Designing a minibinder against EssB from Streptococcus equi

The surface that this binder covered was a mostly helical patch of EssB, an ESAT-6 secretion system protein from Streptococcus equi. Leucines, valines and phenylalanines gave it a greasy character, and among them lay glutamates, an aspartate, lysines and an arginine.

The target sequence, which may represent a single domain, was: MKTIIRELLVEDVKGDAEVAYTLLASEHSLFVPSKLEQASDKLILEASLDDVYDWSALETMIVEEKLRHLLNLSELFDQLSDSKFTYSFTPDNLVFNRNAEPRLIFRGIKDQVPPYQPLEPEAFVGTLKSF

The starting design, a 68-residue minibinder, was: MARFARWDGRGPFPLTRDEVDDFYRRLRAYLDADDFPAILAALRSMRALYRRNAPELRRRARRAGLLQ

Predicted complex (target, then binder):
């Protein structure tokens, strides 16, 4: 029963709000489960971190397991290419499940929900350099 | 339940230590050069090789329901 909260201002959601809220709340295999609530001028996103581990766990892994995680990260990047979903590709927005499969914690939507722009290859590569 | 989710250093890993070390050496060089096409191609190629050698482990875990 472990969760993390993101708050967004309702005013920062562009375009059709009902479409945006539906996409933010939708199930997606590359994102952890989350719930959306609206409270006054804020959107509250509650993401579940049950049965996952973060990047600090990689530090104690043997090189073969690190490679497995790296390759799965690269697949996540490819699968979200051309997606309407945007995201920060940083250690604080990434977890792994028991199968070494990465999941993103929080998402945005292109031109609608921050981050408004798709991940650039430079940002992906920048995070890999710290790996 | 974690026997299929994480390789524990026992039994056959789908790549040799030399192949892993060579891959990281090449990837490091591409990263230092900011060669985005080479970085992506190297990752995709290694992912394909890893998957070719590891599919039976994933099928066994799914068939047994150990990770559902």
């Amino acid at each position: 029963m472990k969760t993390i909260i993101r708050e967004l201002l309702v005013e920062d959601v562009k375009g059709d709000a009902e479409v945006a809220y539906t996409l933010l709340a939708s199930e997606h295999s590359l994102f952890v489960p989350s719930k959306l609530e609206q409270a006054s001028d804020k959107l509250i996103l509650e993401a579940s971190l049950d049965d996952v581990y973060d990047w600090s766990a990689l530090e104690t892994m043997i090189v073969e397991e690190k490679l497995r995680h790296l390759l799965n990260l690269s697949e996540l990047f490819d699968q979200l290419s051309d997606s309407k979903f945007t995201y920060s590709f940083t250690p604080d927005n990434l977890v792994f499940n028991r199968n070494a499969e990465p999941r993103l914690i929080f998402r945005g939507i292109k031109d609608q929900v921050p981050p408004y722009q798709p991940l650039e290859p430079e940002a992906f590569v920048g995070t890999l350099k710290s790996f | 339940m974690a026997r299929f989710a994480r390789w524990d250093g026992r039994g056959p890993f789908p790549l040799t230590r030399d192949e892993v070390d060579d891959f990281y050496r090449r990837l490091r060089a591409y990263l230092d050069a900011d060669d985005f096409p080479a970085i992506l191609a190297a990752l995709r190629s290694m992912r394909a090789l890893y998957r070719r050698n590891a599919p039976e482990l994933r099928r066994r875990a799914r068939r047994a329901g150990l990770l559902q």

Every structure and effect we will discuss was computed by a predictive model, not measured.

At the start, the binder's first helix lay over target Val63 and Leu67 and reached Lys129. Its second helix covered target Leu70, Leu71, Phe77, Phe124 and Val125, and offered arginines to Glu75 and Asp78. A script chose the substitutions, and each mutant was made from the best design so far, which I will call the current lead.

1. The R6Q+R44F+R47Q mutant was predicted to bind the target far worse than the starting design. On the binder's second helix, Arg44 and Arg47 had formed salt bridges with target Asp78, and Arg47 had also hydrogen-bonded to target Ser74. Binder Arg6, in a loop, had only grazed the surface. The mutant could not be placed reliably, so we have no new contacts to inspect. Losing the positive charges opposite Asp78 was a plausible cause, though no substitution was tested alone.

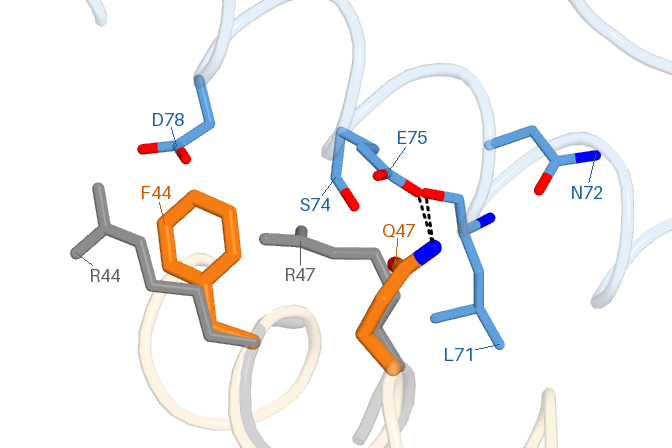
Binder substitutions R47Q and R44F are shown with old side chains in gray, new ones in orange, and target residues including Ser74, Glu75 and Asp78 in blue. These views use one predicted model apiece and draw its polar contacts as dashes; the text goes by what most predictions agree on, which may be fewer bonds.

2. L15I+M46I+R51H, applied to the starting design, yielded a looser predicted binder. On the second helix, Met46 had rested on target Leu71, whereas the branched Ile46 met target Leu67. Binder His51 made a hydrogen bond to target Glu75 where arginine had made a salt bridge, and loop position 15 remained marginal. Histidine is shorter than arginine and mostly uncharged, so weaker attraction to this acidic patch may have contributed. The starting design remained the current lead.

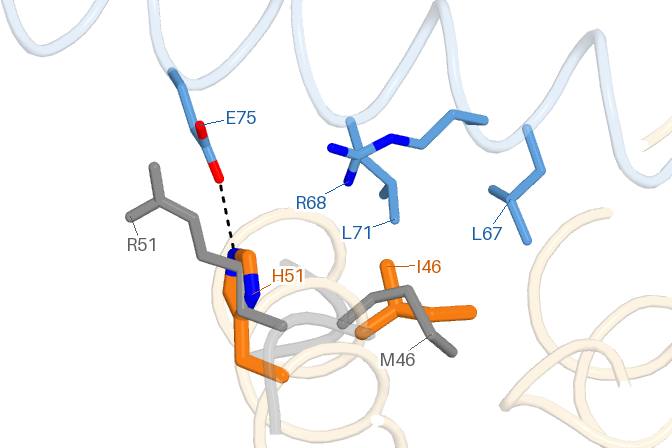
Binder substitutions M46I and R51H appear with target Leu67, Arg68, Leu71 and Glu75.

3. Next to the current lead, the D8P+Y24W+I39V mutant was predicted to bind better. Tyr24, on the binder's first helix, had lain against target Val63 and Leu67. In a shifted pose, Trp24 spread across target Lys66, Leu67, Leu70 and Phe131 and hydrogen-bonded to the backbone of Val63. Binder Arg28 also reached the backbone of target Phe131. Binder Val39 kept the contact with target Val125, and loop position 8 had no lasting partner before or after. The broad indole, with its hydrogen-bond donor, seemed the likeliest contributor, but the substitutions came together, and all three were carried forward.

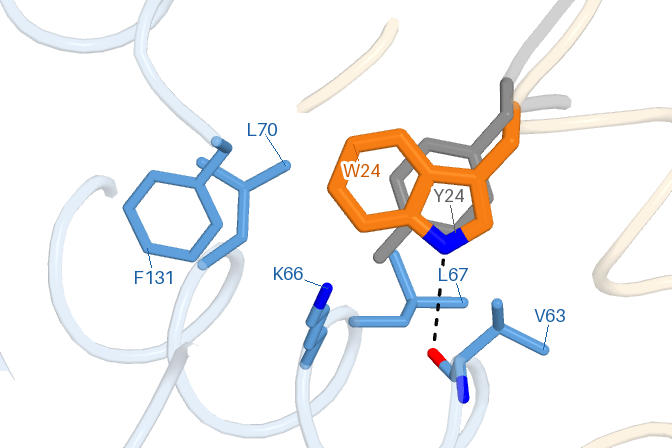
Binder substitution Y24W is shown with target Val63, Lys66, Leu67, Leu70 and Phe131.

4. The F4L+R28W+R47N mutant bound the target worse in the prediction, and the pose moved. On the second helix, Asn47 still hydrogen-bonded to target Ser74, but this short, neutral side chain gave up arginine's salt bridges to Glu75 and Asp78. Binder Trp28 leaned on target Lys129 without the backbone hydrogen bonds that Arg28 had made. In the binder's loop, Leu4 lost the contacts of Phe4, including those with target Leu30 and Pro102. Any of these losses could have mattered, and the mutant was dropped.

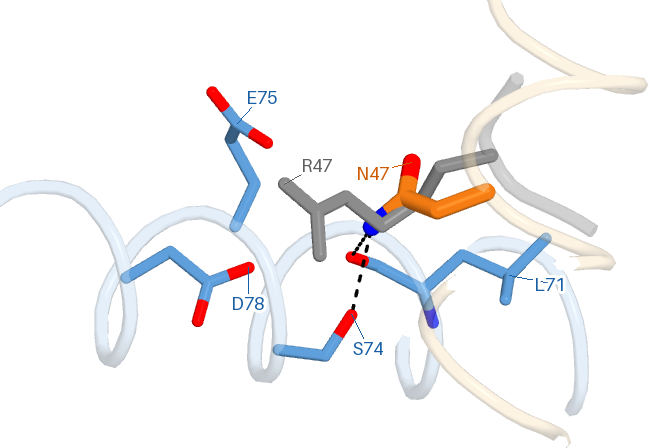
Binder substitution R47N appears with target Leu71, Ser74, Glu75 and Asp78.

5. A5V+W7I+F36A yielded a tighter predicted binder. In the binder's N-terminal loop, Val5 rested against target Glu64, replacing the backbone hydrogen bonds from Ala5 to target Arg68 and Asn72. Binder Ile7 touched target Glu65, covering less ground than tryptophan had. Meanwhile, binder Arg10 gained a salt bridge to that glutamate, and binder Phe13 reached target Leu67. On the second helix, Ala36 met target Glu122 and Val125 just as phenylalanine had. Perhaps the loop had settled into a better arrangement. This mutant became the current lead.

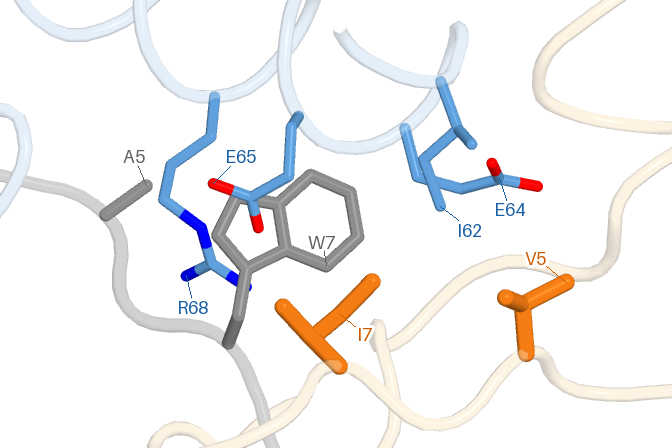
Binder substitutions W7I and A5V are shown with target Glu64, Glu65 and Arg68, the old binder laid onto the new pose.

6. Compared with that new lead, the F13L+D32A+Y50W mutant was expected to bind worse. The ring of binder Phe13 had spanned target Glu64, Leu67 and Arg68, but leucine held only Leu67. On the second helix, Tyr50 had touched target Leu71 and hydrogen-bonded to Arg68, while Trp50 found no stable partner. Binder Arg10 also lost its salt bridge, and position 32 stayed off the interface. The contacts pointed toward positions 13 and 50 without separating them.

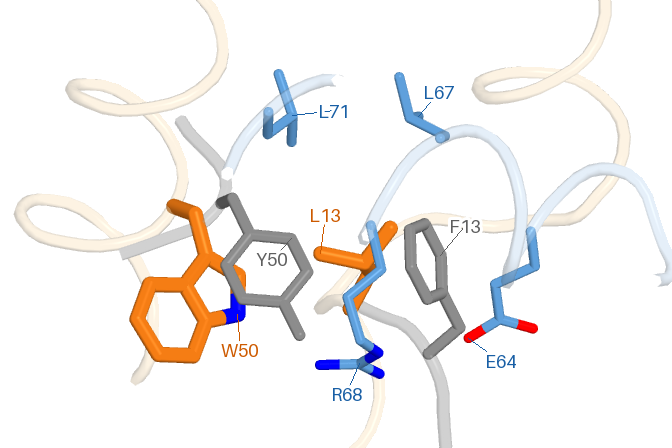
Binder substitutions F13L and Y50W appear with target Glu64, Leu67, Arg68 and Leu71.

7. The V5T+L31Q+L40I mutant was predicted to bind about as well as the current lead. Binder Thr5 added a hydrogen bond to target Glu64. On the first helix, Gln31 only brushed target Leu128 and Lys129, where leucine had sat firmly. On the second, Ile40 kept target Pro121 but exchanged Phe77 and Phe124 for Val125. Either gains balanced losses or these positions were forgiving, and the lead stayed as it was.

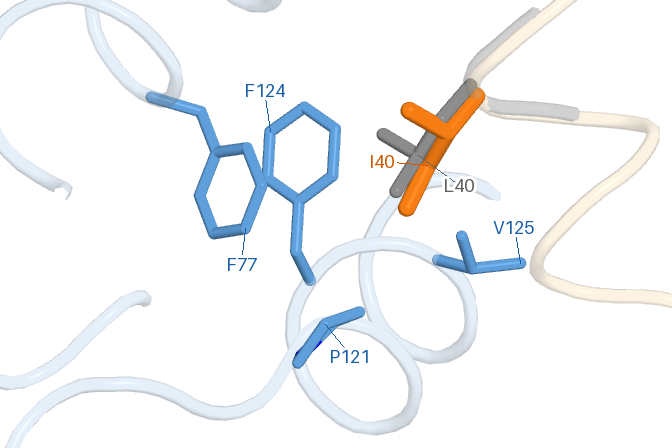
Binder substitution L40I is shown with target Phe77, Pro121, Phe124 and Val125.

8. F13L+V39I+L57A, applied to the current lead, gave a far looser binder in the model. Binder Leu13 lost target Leu67, and binder Val5 and Ile7 came away from target Glu64 and Glu65. Binder Ile39 still met target Val125, while position 57, farther along the second helix, made no lasting contact in either form. A disturbed loop may have played a part, but the contacts did not fully explain so large a drop.

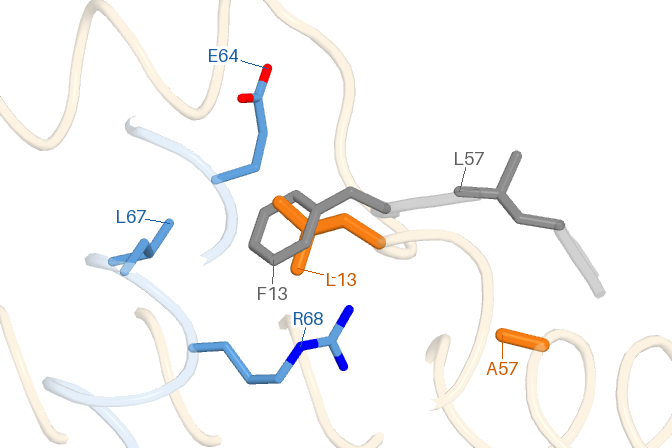
Binder substitutions F13L and L57A are drawn with target Glu64, Leu67 and Arg68.

9. Next to the current lead, the V20M+D34S+L43F mutant was computed to bind far worse. On the first helix, Met20 lost valine's contacts with target Val63 and Leu67. Between the helices, Ser34 could not replace the aspartate's salt bridge to target Lys129. On the second helix, Phe43 met target Leu71 and Leu128 instead of Leu70. The pose shifted and several loop contacts disappeared, suggesting that the bulkier side chains had unseated the binder, although the lost charge could also have contributed.

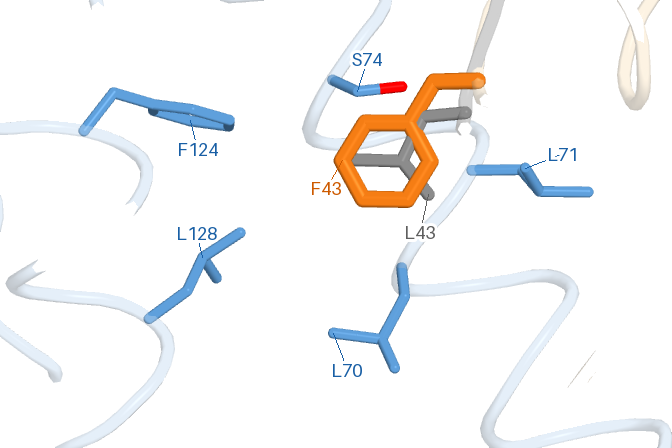
Binder substitution L43F appears with target Leu70, Leu71, Ser74, Phe124 and Leu128.

10. The A36F+V39I+L40A mutant was expected to bind about as well as the current lead. All three positions lay on the second helix. Binder Phe36 and Ile39 kept their predecessors' partners, whereas Ala40 no longer reached target Phe77, Pro121 or Phe124. Binder Leu43 picked up target Phe124, which may have compensated. Leucine at position 40 thus appeared dispensable, at least beside these larger neighbours. The lead was unchanged.

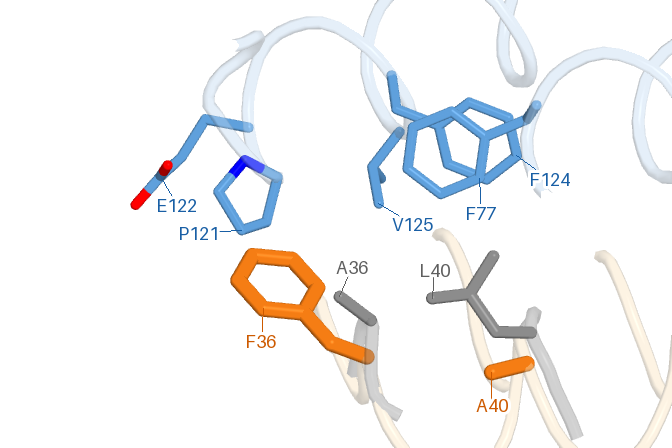
Binder substitutions A36F and L40A are shown with target Phe77, Pro121, Glu122, Phe124 and Val125.

11. W24Q+L43Q+R44K yielded a far looser predicted binder, with no trustworthy pose. Binder Trp24 and Leu43 had both lain against target Leu70, one from each helix, and Arg44 had paired with target Asp78. Lysine preserved that positive charge, while the glutamines introduced polar amides, which are costly to bury against hydrocarbon. I would suspect the glutamines first, though this mutant could not clear the lysine.

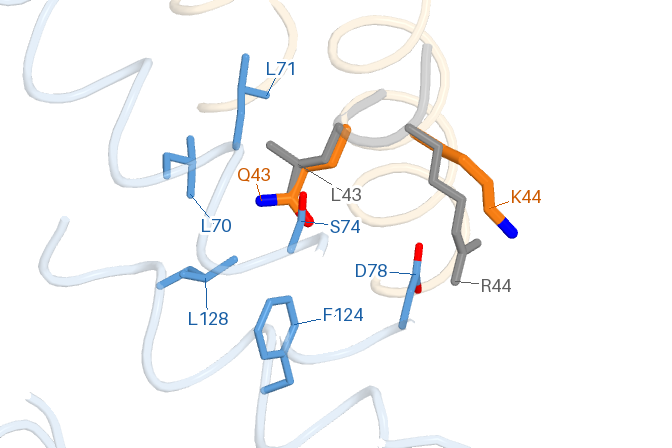
Binder substitutions L43Q and R44K appear with target residues including Leu70, Ser74 and Asp78.

12. Against the current lead, the L31A+R44N+R47Y mutant was predicted to bind far worse. Again, no dependable complex emerged. Alanine shortened the binder side chain that had rested on target Leu128 and Lys129, and neither asparagine nor tyrosine could supply a positive charge to target Asp78. The first mutant had replaced the same arginines with different residues and fared similarly, which strengthened the inference that this charge pairing helped anchor the second helix.

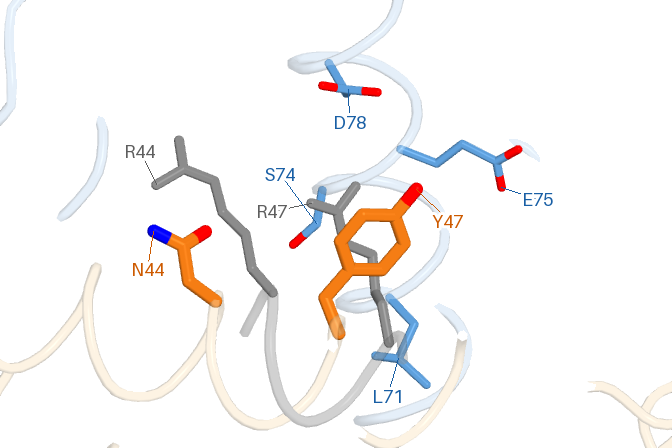
Binder substitutions R47Y and R44N are drawn with target Leu71, Ser74, Glu75 and Asp78.

13. The I7V+R10L+A36K mutant bound the target worse in the model. Binder Arg10 had made a salt bridge with target Glu65 and a hydrogen bond to the backbone of Arg98, while Leu10 held nothing consistently. Those interactions may have outweighed the arginine's unfavorable closeness to target Arg68. Binder position 7 switched from target Glu65 to Arg68. Binder Lys36 retained target Glu122 and Val125, though nearby Leu40 lost target Phe77.

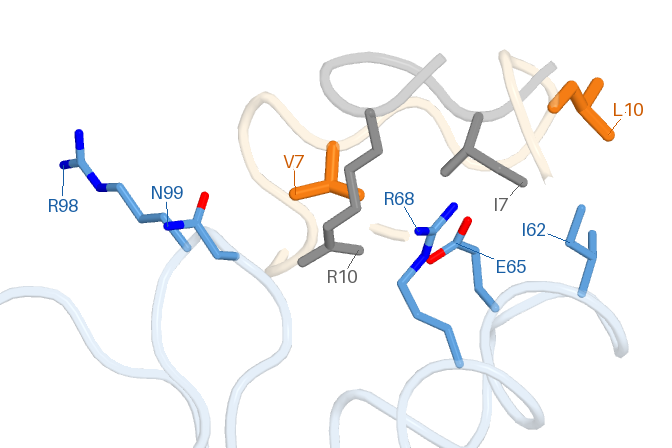
Binder substitutions R10L and I7V are shown with target Glu65, Arg68 and Arg98, the old binder laid onto the new pose.

14. F13L+Y50W+L67I, applied to the current lead, yielded a looser predicted binder. Binder Leu13 kept only target Glu64. This time binder Trp50 did lie against target Arg68 and Leu71, though without tyrosine's hydrogen bond. The binder's own position 67, in its tail, stayed clear of the target, while its Ile7 and Arg17 lost packing contacts. Reduced coverage at position 13 was again a possible cause.

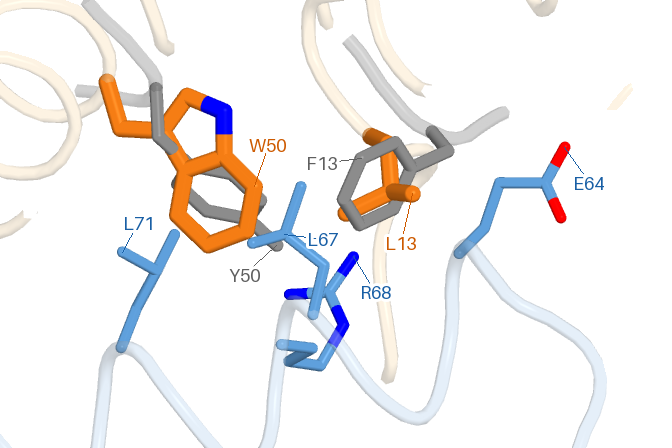
Binder substitutions Y50W and F13L appear with target Glu64, Leu67, Arg68 and Leu71.

15. Next to the current lead, the F13L+A33R+A64E mutant was computed to bind worse. Binder positions 33 and 64, one on each helix, had no lasting target contacts before or after. Binder Leu13 lost target Glu64, the pose moved, and binder Val5, Ile7 and Arg10 lost interactions with the target's glutamates. As F13L was the only substitution at the interface, this suggested that the phenylalanine helped seat the loop, although the new charges could have acted indirectly.

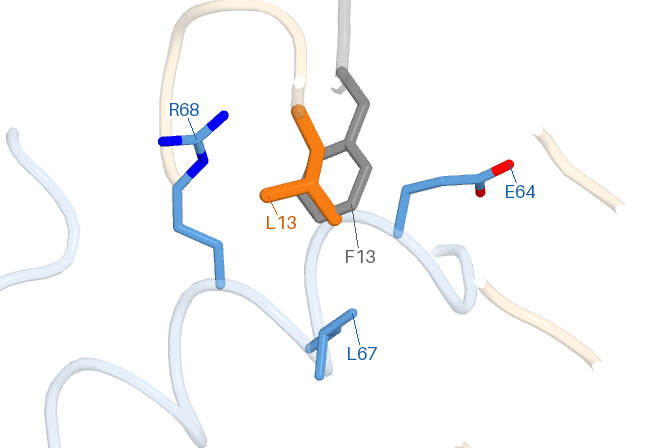
Binder substitution F13L is shown with target Glu64, Leu67 and Arg68.

16. The F13L+V39I+Y50W mutant was predicted to bind the target far worse. Binder Leu13 held only target Leu67, Trp50 touched target Leu71 without bonding to Arg68, and binder Arg10 lost its salt bridge. The drop exceeded those of the earlier mutants combining F13L and Y50W, which cast suspicion on V39I. Yet Ile39 kept its contact with target Val125 and had been tolerated in the tenth mutant, so any cost probably depended on its surroundings.

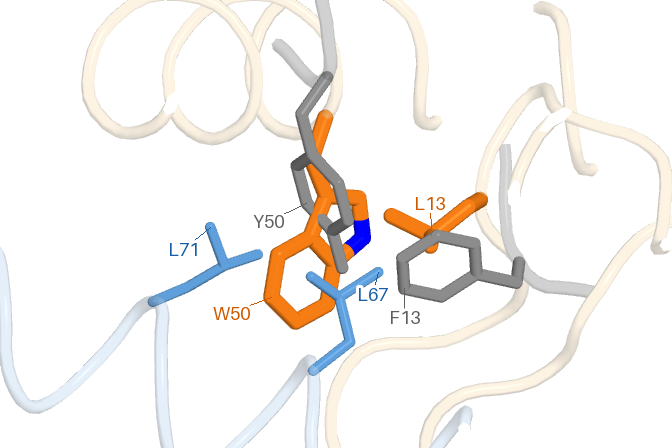
Binder substitutions F13L and Y50W are drawn with target Leu67 and Leu71, the old binder laid onto the new pose.

17. P12W+L27F+L57A yielded a tighter predicted binder. On the first helix, Leu27 had scarcely reached target Leu70, whereas Phe27 settled against Leu70 and Leu128. Binder Phe23 also gained target Leu70, although the loop shed some contacts with target Glu65 and Arg68. Binder positions 12 and 57 remained off the interface. The larger ring plausibly filled spare room over the target's leucines, but indirect effects of the other substitutions could not be excluded. All three were kept.

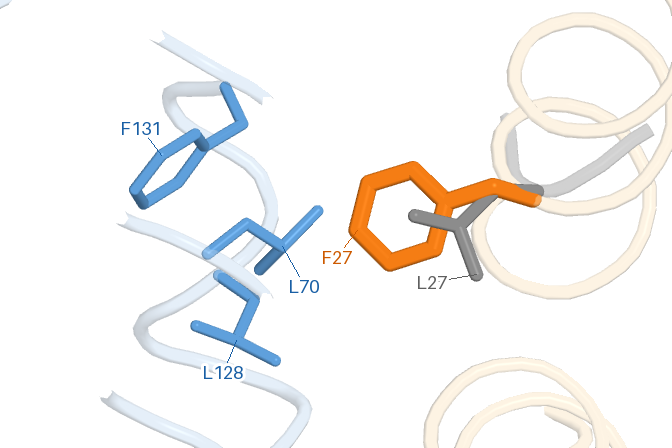
Binder substitution L27F appears with target Leu70, Leu128 and Phe131.

That mutant was the best design overall, and it was predicted to bind far better than the start. It carried A5V+W7I+D8P+P12W+Y24W+L27F+F36A+I39V+L57A.

Its sequence was: MARFVRIPGRGWFPLTRDEVDDFWRRFRAYLDADDAPAVLAALRSMRALYRRNAPEARRRARRAGLLQ

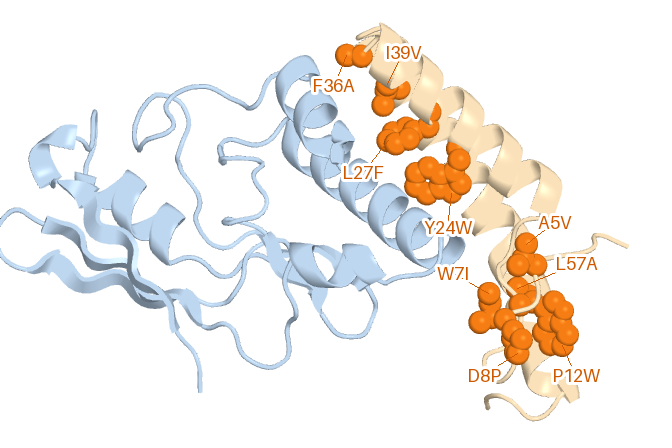
The whole final complex is shown with the target in pale blue, the binder in pale orange, and side chains that differ from the start as orange spheres.

So what did this target want from a binder? Substitutions always came in groups, so the lessons for single positions are inferences. The predictions favored large aromatics on the first helix, Trp24 and Phe27 alongside Phe23, over the hydrophobic patch of target Leu67, Leu70, Leu128 and Phe131. They favored smaller aliphatic side chains nearby, namely binder Val20, Val39 and Leu43.

Around that core, they favored complementary charges, above all binder Arg44 and Arg47 facing target Asp78. Binder Arg51, Arg10 and Asp34 added pairings with target Glu75, Glu65 and Lys129, respectively. Binder Phe13 and Tyr50 were best retained, while positions 5, 31, 36 and 40 accepted some variety.

The changes to avoid, by these predictions, were removing the arginines opposite the acidic patches, placing polar side chains at binder positions 24 and 43, adding bulk at 20 and 43, and trading the ring of Phe13 for leucine.